Interviewer: The target is a CC0125/CC1285 family lipoprotein from Massilia.

Target sequence: MHNLTASRRLALMSILAATLTACSTAYQDGRSSSLLKNPRGGYDEEKGPGGLIKVRYVGNREILMYQVQHYALYRCAEIAQREGSPYFALYQTLADALQDRRADTVRPTTLLGIPHAEVYIQLHPAAGPGLLSTARRLSDLKPIVFKDPT

Starting minibinder: EDLEEKILEYAEEGDYEGLAKALLKAKREADDDEANLFKFLKGIAKYLLDNDDDESAKEDFREFLREFLAADDPDERIDLLEDFIDKLFSQ

Computed backbone of the complex, before any changes:
Amino acid sequence: MHNLTASRRLALMSILAATLTACSTAYQDGRSSSLLKNPRGGYDEEKGPGGLIKVRYVGNREILMYQVQHYALYRCAEIAQREGSPYFALYQTLADALQDRRADTVRPTTLLGIPHAEVYIQLHPAAGPGLLSTARRLSDLKPIVFKDPT
Amino acid sequence: EDLEEKILEYAEEGDYEGLAKALLKAKREADDDEANLFKFLKGIAKYLLDNDDDESAKEDFREFLREFLAADDPDERIDLLEDFIDKLFSQ
């Protein structure tokens, strides 16, 4: 039954490649932010109608809610920077986005005991009430997200 | 309203250019709360125009739009739109 041995070798190589690609930090690209597809977690985003971008960060059992809060918010700012947008609106839920009820930060929840964030952003070219500055969020959060604990 | 009837006609005819113009006008005429909803309706219409080969999504949109425009309650309109957009994200 050589298929089981080959499958285990392929699975090991896939796990090793994902480990090497993801490095060892909690802030990582989750190729699929599903717990079933990427148990190490990470971020993901998806564009939707009306300029919405859904941003997810799925943690793991070693990541605190506070860390997921900052990782998800930093990812929102990274997306805005990539798109060249100096400001963005943040929404906790889709219903909040439809009602333009803006949030000042990400408030994570748990999913099956794992810290998790799922939020929505819209990009804005100019400052306005309740908008977040892309540059300020990147500047404030980068030391927290990437700080060497030493 | 007269504009809402035109919106349905454009959707039934598959005239997405006319639909987008009518939705933009509805956005401009609505109060701030409803204007945001019509912005998202225009965004969905553009998505469907860009994905012209998805006849199932077009039929689902027409059915949703009939329900949305028939609802007088703003909270019901928000719920209908939320459910439809969730489906678009999940494909």

Designer: Every structure and binding outcome here is computed, and none is measured.

Interviewer: What does F40Y do? The binder's Phe40, in helix 3, lies against the target's Gly50, Leu52, Ala97 and Leu98.

Designer: It is predicted to improve binding and becomes the reference. Tyr40 trades Ala97 for Pro49 and hydrogen-bonds to the target's Gln122. Tyrosine probably suits this spot because its ring covers the nonpolar surface while its hydroxyl can reach a polar partner.

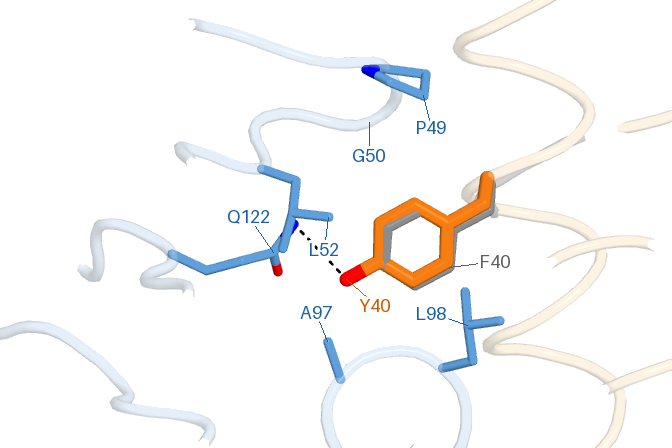
F40Y beside target Pro49, Gly50, Leu52, Ala97, Leu98 and Gln122, with the old side chain gray, the new one orange and the target's residues blue. Here and below, any dashes link polar atoms that lie close in one sampled model; the text goes by what most predictions agree on, which may be fewer bonds.

Interviewer: And the same swap in helix 5, F89Y? Phe89 touches the target's Glu46, Gly48, Leu52, Lys54 and Tyr120.

Designer: Predicted binding is essentially unchanged, so Phe89 stays. Tyr89 replaces the packing against Leu52 with a hydrogen bond to that residue's backbone, perhaps an even exchange.

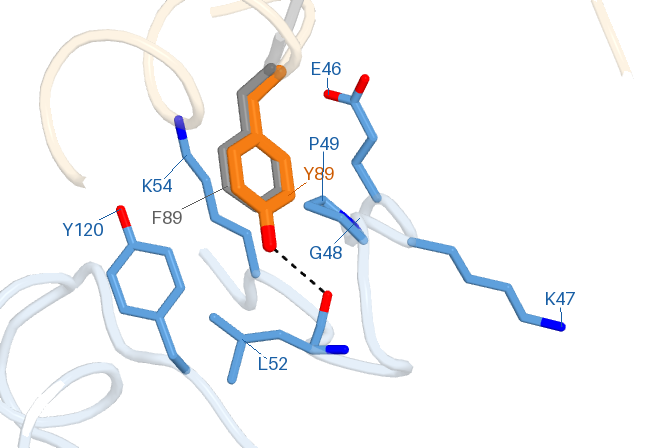
F89Y, with the old binder overlaid on the new pose, among target Glu46, Lys47, Gly48, Pro49, Leu52, Lys54 and Tyr120.

Interviewer: What about E82P? Glu82, also in helix 5, rests on the target's Leu94 and Ala95.

Designer: That is predicted to impair binding severely, and it is dropped. Pro82 keeps both contacts and adds the target's Leu98. The binder's Phe89 gains target Lys47, while its Lys39 loses a hydrogen bond to target Gln122. Proline lacks the backbone NH a helix relies on, so it likely strains helix 5.

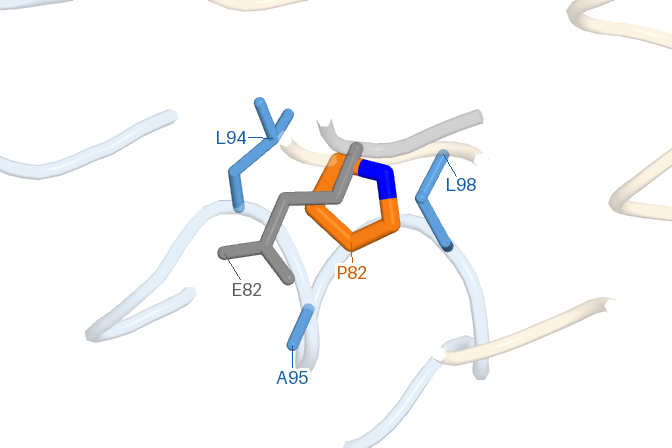
E82P with target Leu94, Ala95 and Leu98.

Interviewer: Next door, Leu81 contacts the target's Leu98. How does L81F fare?

Designer: It too is predicted to impair binding greatly, so leucine stays. Phe81 still meets Leu98, but the binder's Lys39 again loses its bond to target Gln122. The rigid ring may be too bulky for a space that leucine fits.

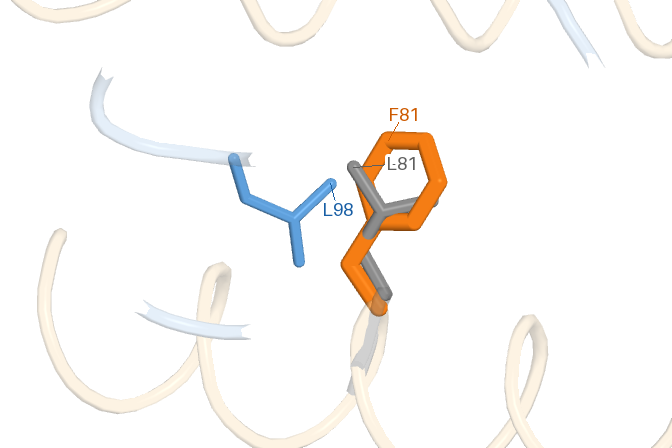
L81F against target Leu98, with the old binder overlaid on the new pose.

Interviewer: K39L changes that lysine itself, the helix 3 partner of the target's Gln122. What happens?

Designer: The change is predicted to impair binding sharply and is discarded. Leu39 only grazes the target's Asn60, the binder shifts, and its Tyr40 comes off target Gly50. Leucine's side chain cannot hydrogen-bond, and this position may prefer something long and polar.

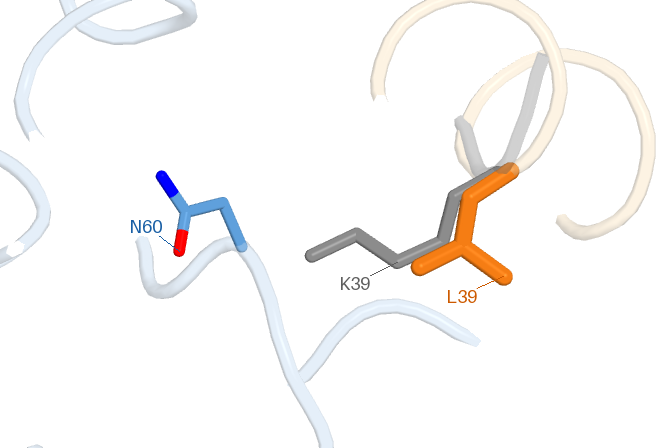
L39 from the K39L change near target Asn60, with the old binder overlaid on the new pose.

Interviewer: Take Y40D+E82L. Tyr40 covers the target's Pro49, Gly50, Leu52 and Leu98 and bonds to Gln122, while Glu82 sits on target Leu94 and Ala95.

Designer: Together they are predicted to impair binding heavily, and neither is kept. The variant has no reliable placement, so its contacts cannot be read. Putting a short, charged aspartate on a nonpolar patch is a plausible cause, but Leu82 may share the blame.

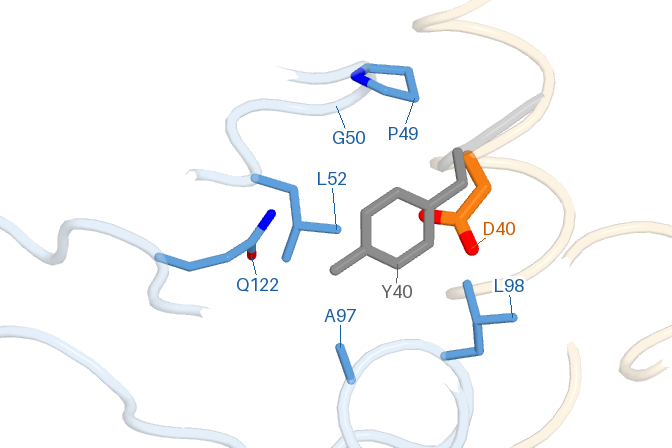
Y40D, overlaid on the earlier design's pose, with target Pro49, Gly50, Leu52, Ala97, Leu98 and Gln122.

Interviewer: How about E82N+F89W? Glu82 has the target's Leu94 and Ala95, and Phe89 has its Glu46, Gly48, Leu52, Lys54 and Tyr120.

Designer: This pair is predicted to improve binding, and it joins Tyr40 in the new reference. Asn82 touches only Leu94. Trp89 keeps all of phenylalanine's partners, adds the target's Lys47 and Leu94, and hydrogen-bonds to the Lys47 backbone. The larger ring and its NH could explain the gain, though neither change appears alone. The bond from binder Lys39 to target Gln122 disappears here too, so it seems dispensable, and its loss may not explain the earlier setbacks.

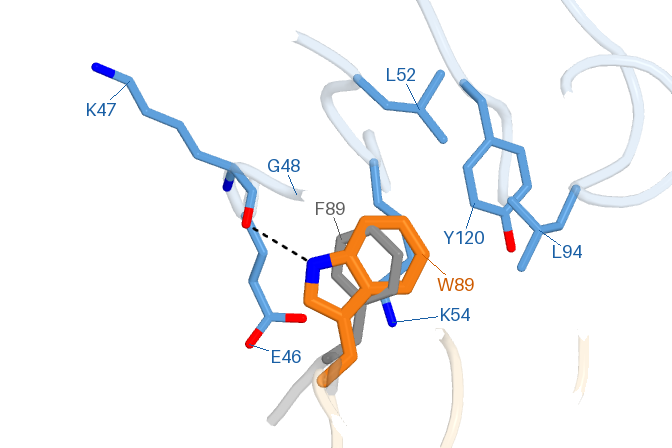
F89W among target Glu46, Lys47, Gly48, Leu52, Lys54, Leu94 and Tyr120.

Interviewer: Phe68, in the binder's helix 4, has no lasting contact with the target. What does F68M do?

Designer: It is predicted to impair binding, so phenylalanine remains. Met68 makes no lasting contact either, but the binder's Leu37 loses the target's Leu98. Phe68 may help hold the binding helices in place from within the fold.

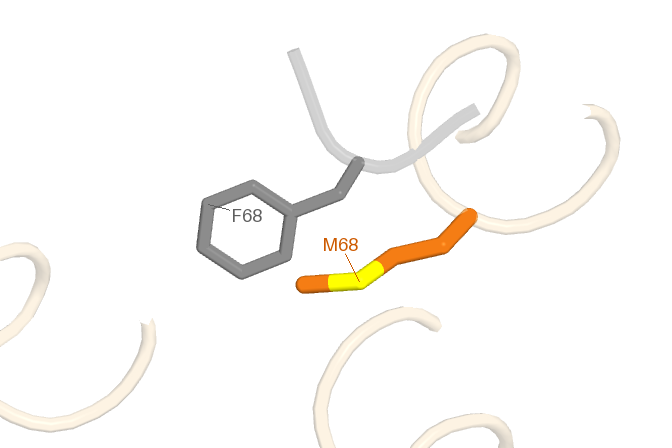
F68M, with no target residue close enough to draw.

Interviewer: And I78V? Ile78, in helix 5, leans on the target's Leu98 and Gln99.

Designer: Binding is predicted to hold steady, and the reference keeps Ile78. Val78 retains both partners and adds the target's Ala95. Either branched, nonpolar side chain seems adequate.

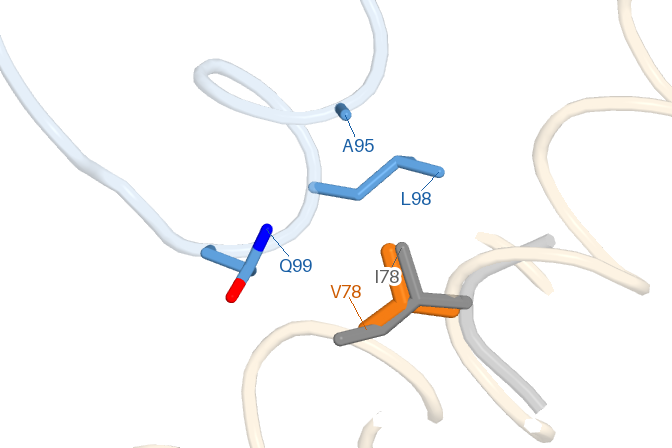
I78V with target Ala95, Leu98 and Gln99.

Interviewer: A22V+E34S alters the binder's helices 2 and 3, at residues with no stable target contact. What is the result?

Designer: No real difference is predicted, and neither is adopted. Val22 and Ser34 also stay clear of the target, which is probably why.

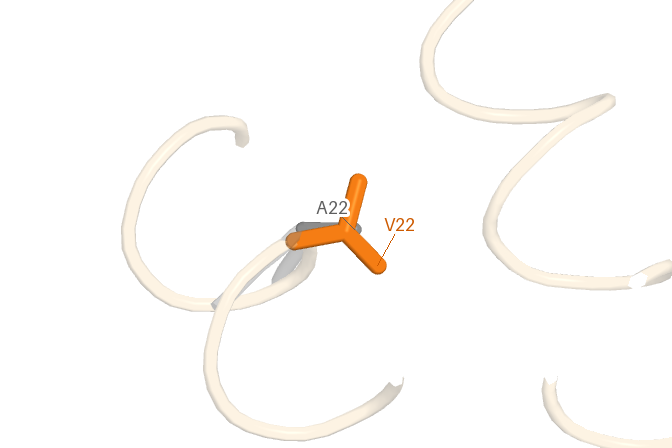
A22V, with no target residue in drawing range.

Interviewer: Consider N36R+G43I, both in helix 3. Asn36 hydrogen-bonds to the backbone of the target's Ala97 and Leu98, and Gly43 just brushes target Pro49 and Gly50.

Designer: The combination is predicted to impair binding substantially and is set aside. Arg36 keeps those backbone bonds, adds bonds to the target's Tyr91 and Gln122, and touches its Gln99 and Asp100. Ile43 presses on Pro49 and Gly50. But the binder moves: its Leu37 loses Leu98, and its Tyr40 loses Gly50 and the Gln122 bond. Either larger side chain could be displacing contacts that matter more than the new ones.

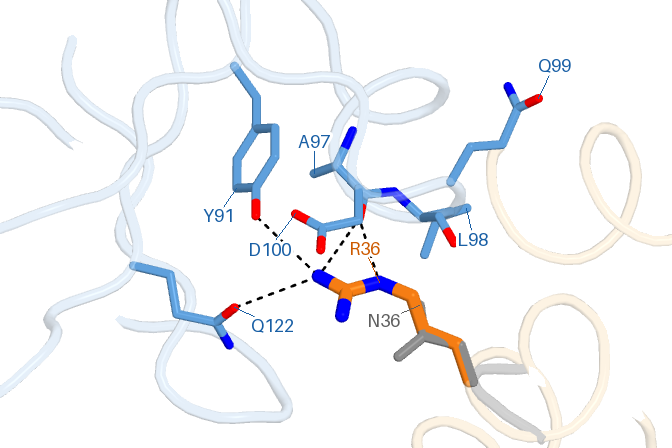
N36R with target Tyr91, Ala97, Leu98, Gln99, Asp100 and Gln122, the old binder overlaid on the new pose.

Interviewer: What of Y40V+D86F? Tyr40 spans the target's Pro49, Gly50, Leu52 and Leu98 and bonds to Gln122. Asp86, in helix 5, scarcely reaches target Leu94.

Designer: These are predicted to impair binding by a wide margin, so the reference stands. Val40 retains only Pro49 and Leu98, while Phe86 settles on Leu94. The pose moves, costing binder Asn36 its bond to the Leu98 backbone and binder Trp89 its Leu52 contact. As with aspartate, the missing ring at 40 is a likely cause, but again a second change clouds the reading.

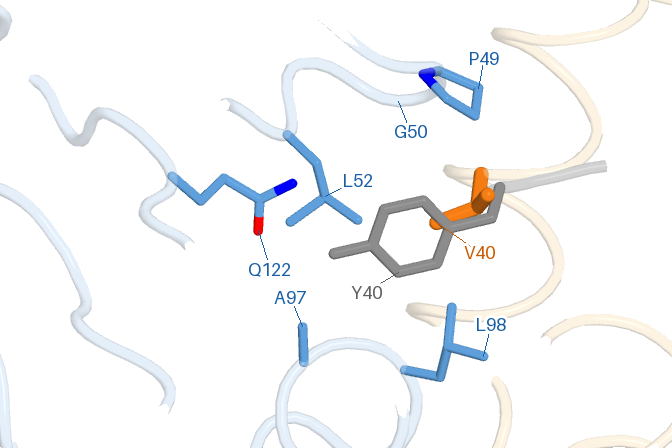
Y40V with target Pro49, Gly50, Leu52, Ala97, Leu98 and Gln122.

Interviewer: In the binder's helix 1, neither Glu5 nor Lys6 engages the target consistently. How does E5D+K6E compare?

Designer: It comes out level in predicted binding and is not carried forward. Asp5 and Glu6 form no steady contacts, so the charge reversal is probably too remote to matter.

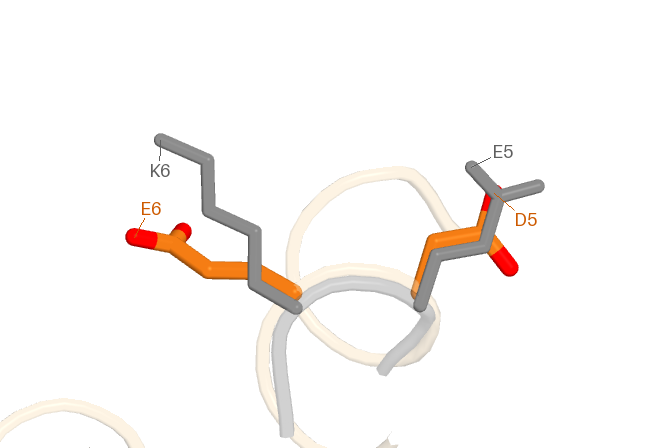
E5D+K6E, with no target residue near enough to show.

Interviewer: And A22V+L49A? The binder's Ala22 and its Leu49, in helix 3, both lack regular target contacts.

Designer: Predicted binding hardly moves, and both original residues stay. Val22 and Ala49 remain off the interface, where the model apparently tolerates these size changes.

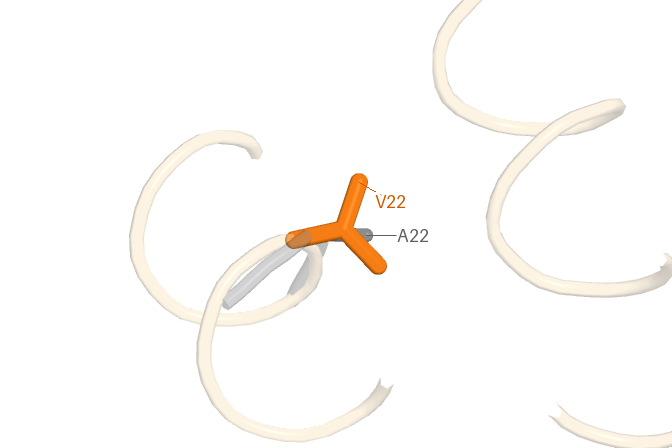
A22V, without any target residue close enough to draw.

Interviewer: What about E13Q+I78V? Glu13, in helix 1, has no steady target partner, and Ile78 meets the target's Leu98 and Gln99.

Designer: They are predicted to leave binding much as it is, so the reference is retained. Gln13 finds no partner, and Val78 again adds the target's Ala95, matching its behavior alone.

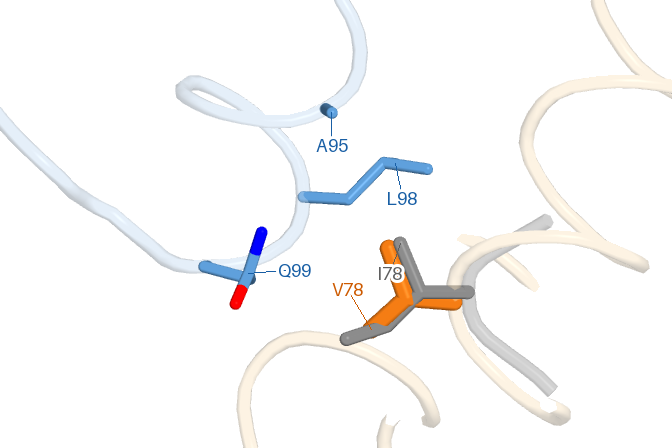
I78V beside target Ala95, Leu98 and Gln99.

Interviewer: Asp33, in the binder's helix 3, makes no persistent target contact. What does D33I bring?

Designer: The prediction is for similar binding, and Asp33 stays. Ile33 skims the target's Leu98, while the binder's Trp89 loses target Leu52. So light a touch probably offers little.

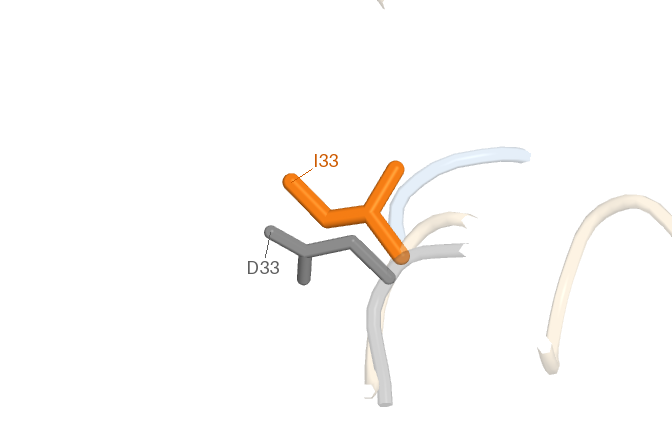
D33I, with no target residue close enough to be shown.

Interviewer: Which design comes out best overall?

Designer: The one carrying F40Y+E82N+F89W. It is predicted to improve binding over the start, and its modelled interface is confident.

Final sequence: EDLEEKILEYAEEGDYEGLAKALLKAKREADDDEANLFKYLKGIAKYLLDNDDDESAKEDFREFLREFLAADDPDERIDLLNDFIDKLWSQ

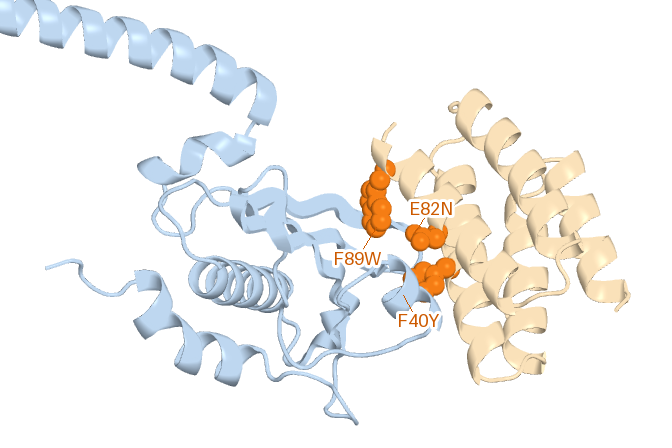
The final complex, with the target pale blue, the binder pale orange and side chains that differ from the start as orange spheres.

Interviewer: What does this target want from a binder?

Designer: The predictions favor two aromatic anchors that can also hydrogen-bond. Tyrosine at binder position 40 covers the target's Pro49, Gly50, Leu52 and Leu98 and reaches Gln122. Tryptophan at 89, favored together with asparagine at 82, lies across the target's strand residues and bonds to the Lys47 backbone.

Around them, the best design uses aliphatic side chains. Its Leu37, Leu81 and Ile78, where valine also serves, gather around target Leu98. Its Ile44 and Ile85 meet target Pro49, with Ile85 also on Leu94. The short, polar Asn36 on the binder bonds to the backbone of target Ala97 and Leu98.

The predictions argue against proline at binder position 82, phenylalanine at 81, leucine at 39 and methionine at 68. With less certainty, since these changes come in pairs, they also disfavor losing the ring at 40 or enlarging 36 and 43 together. Extra contacts appear to be worth little when they disturb the existing fit.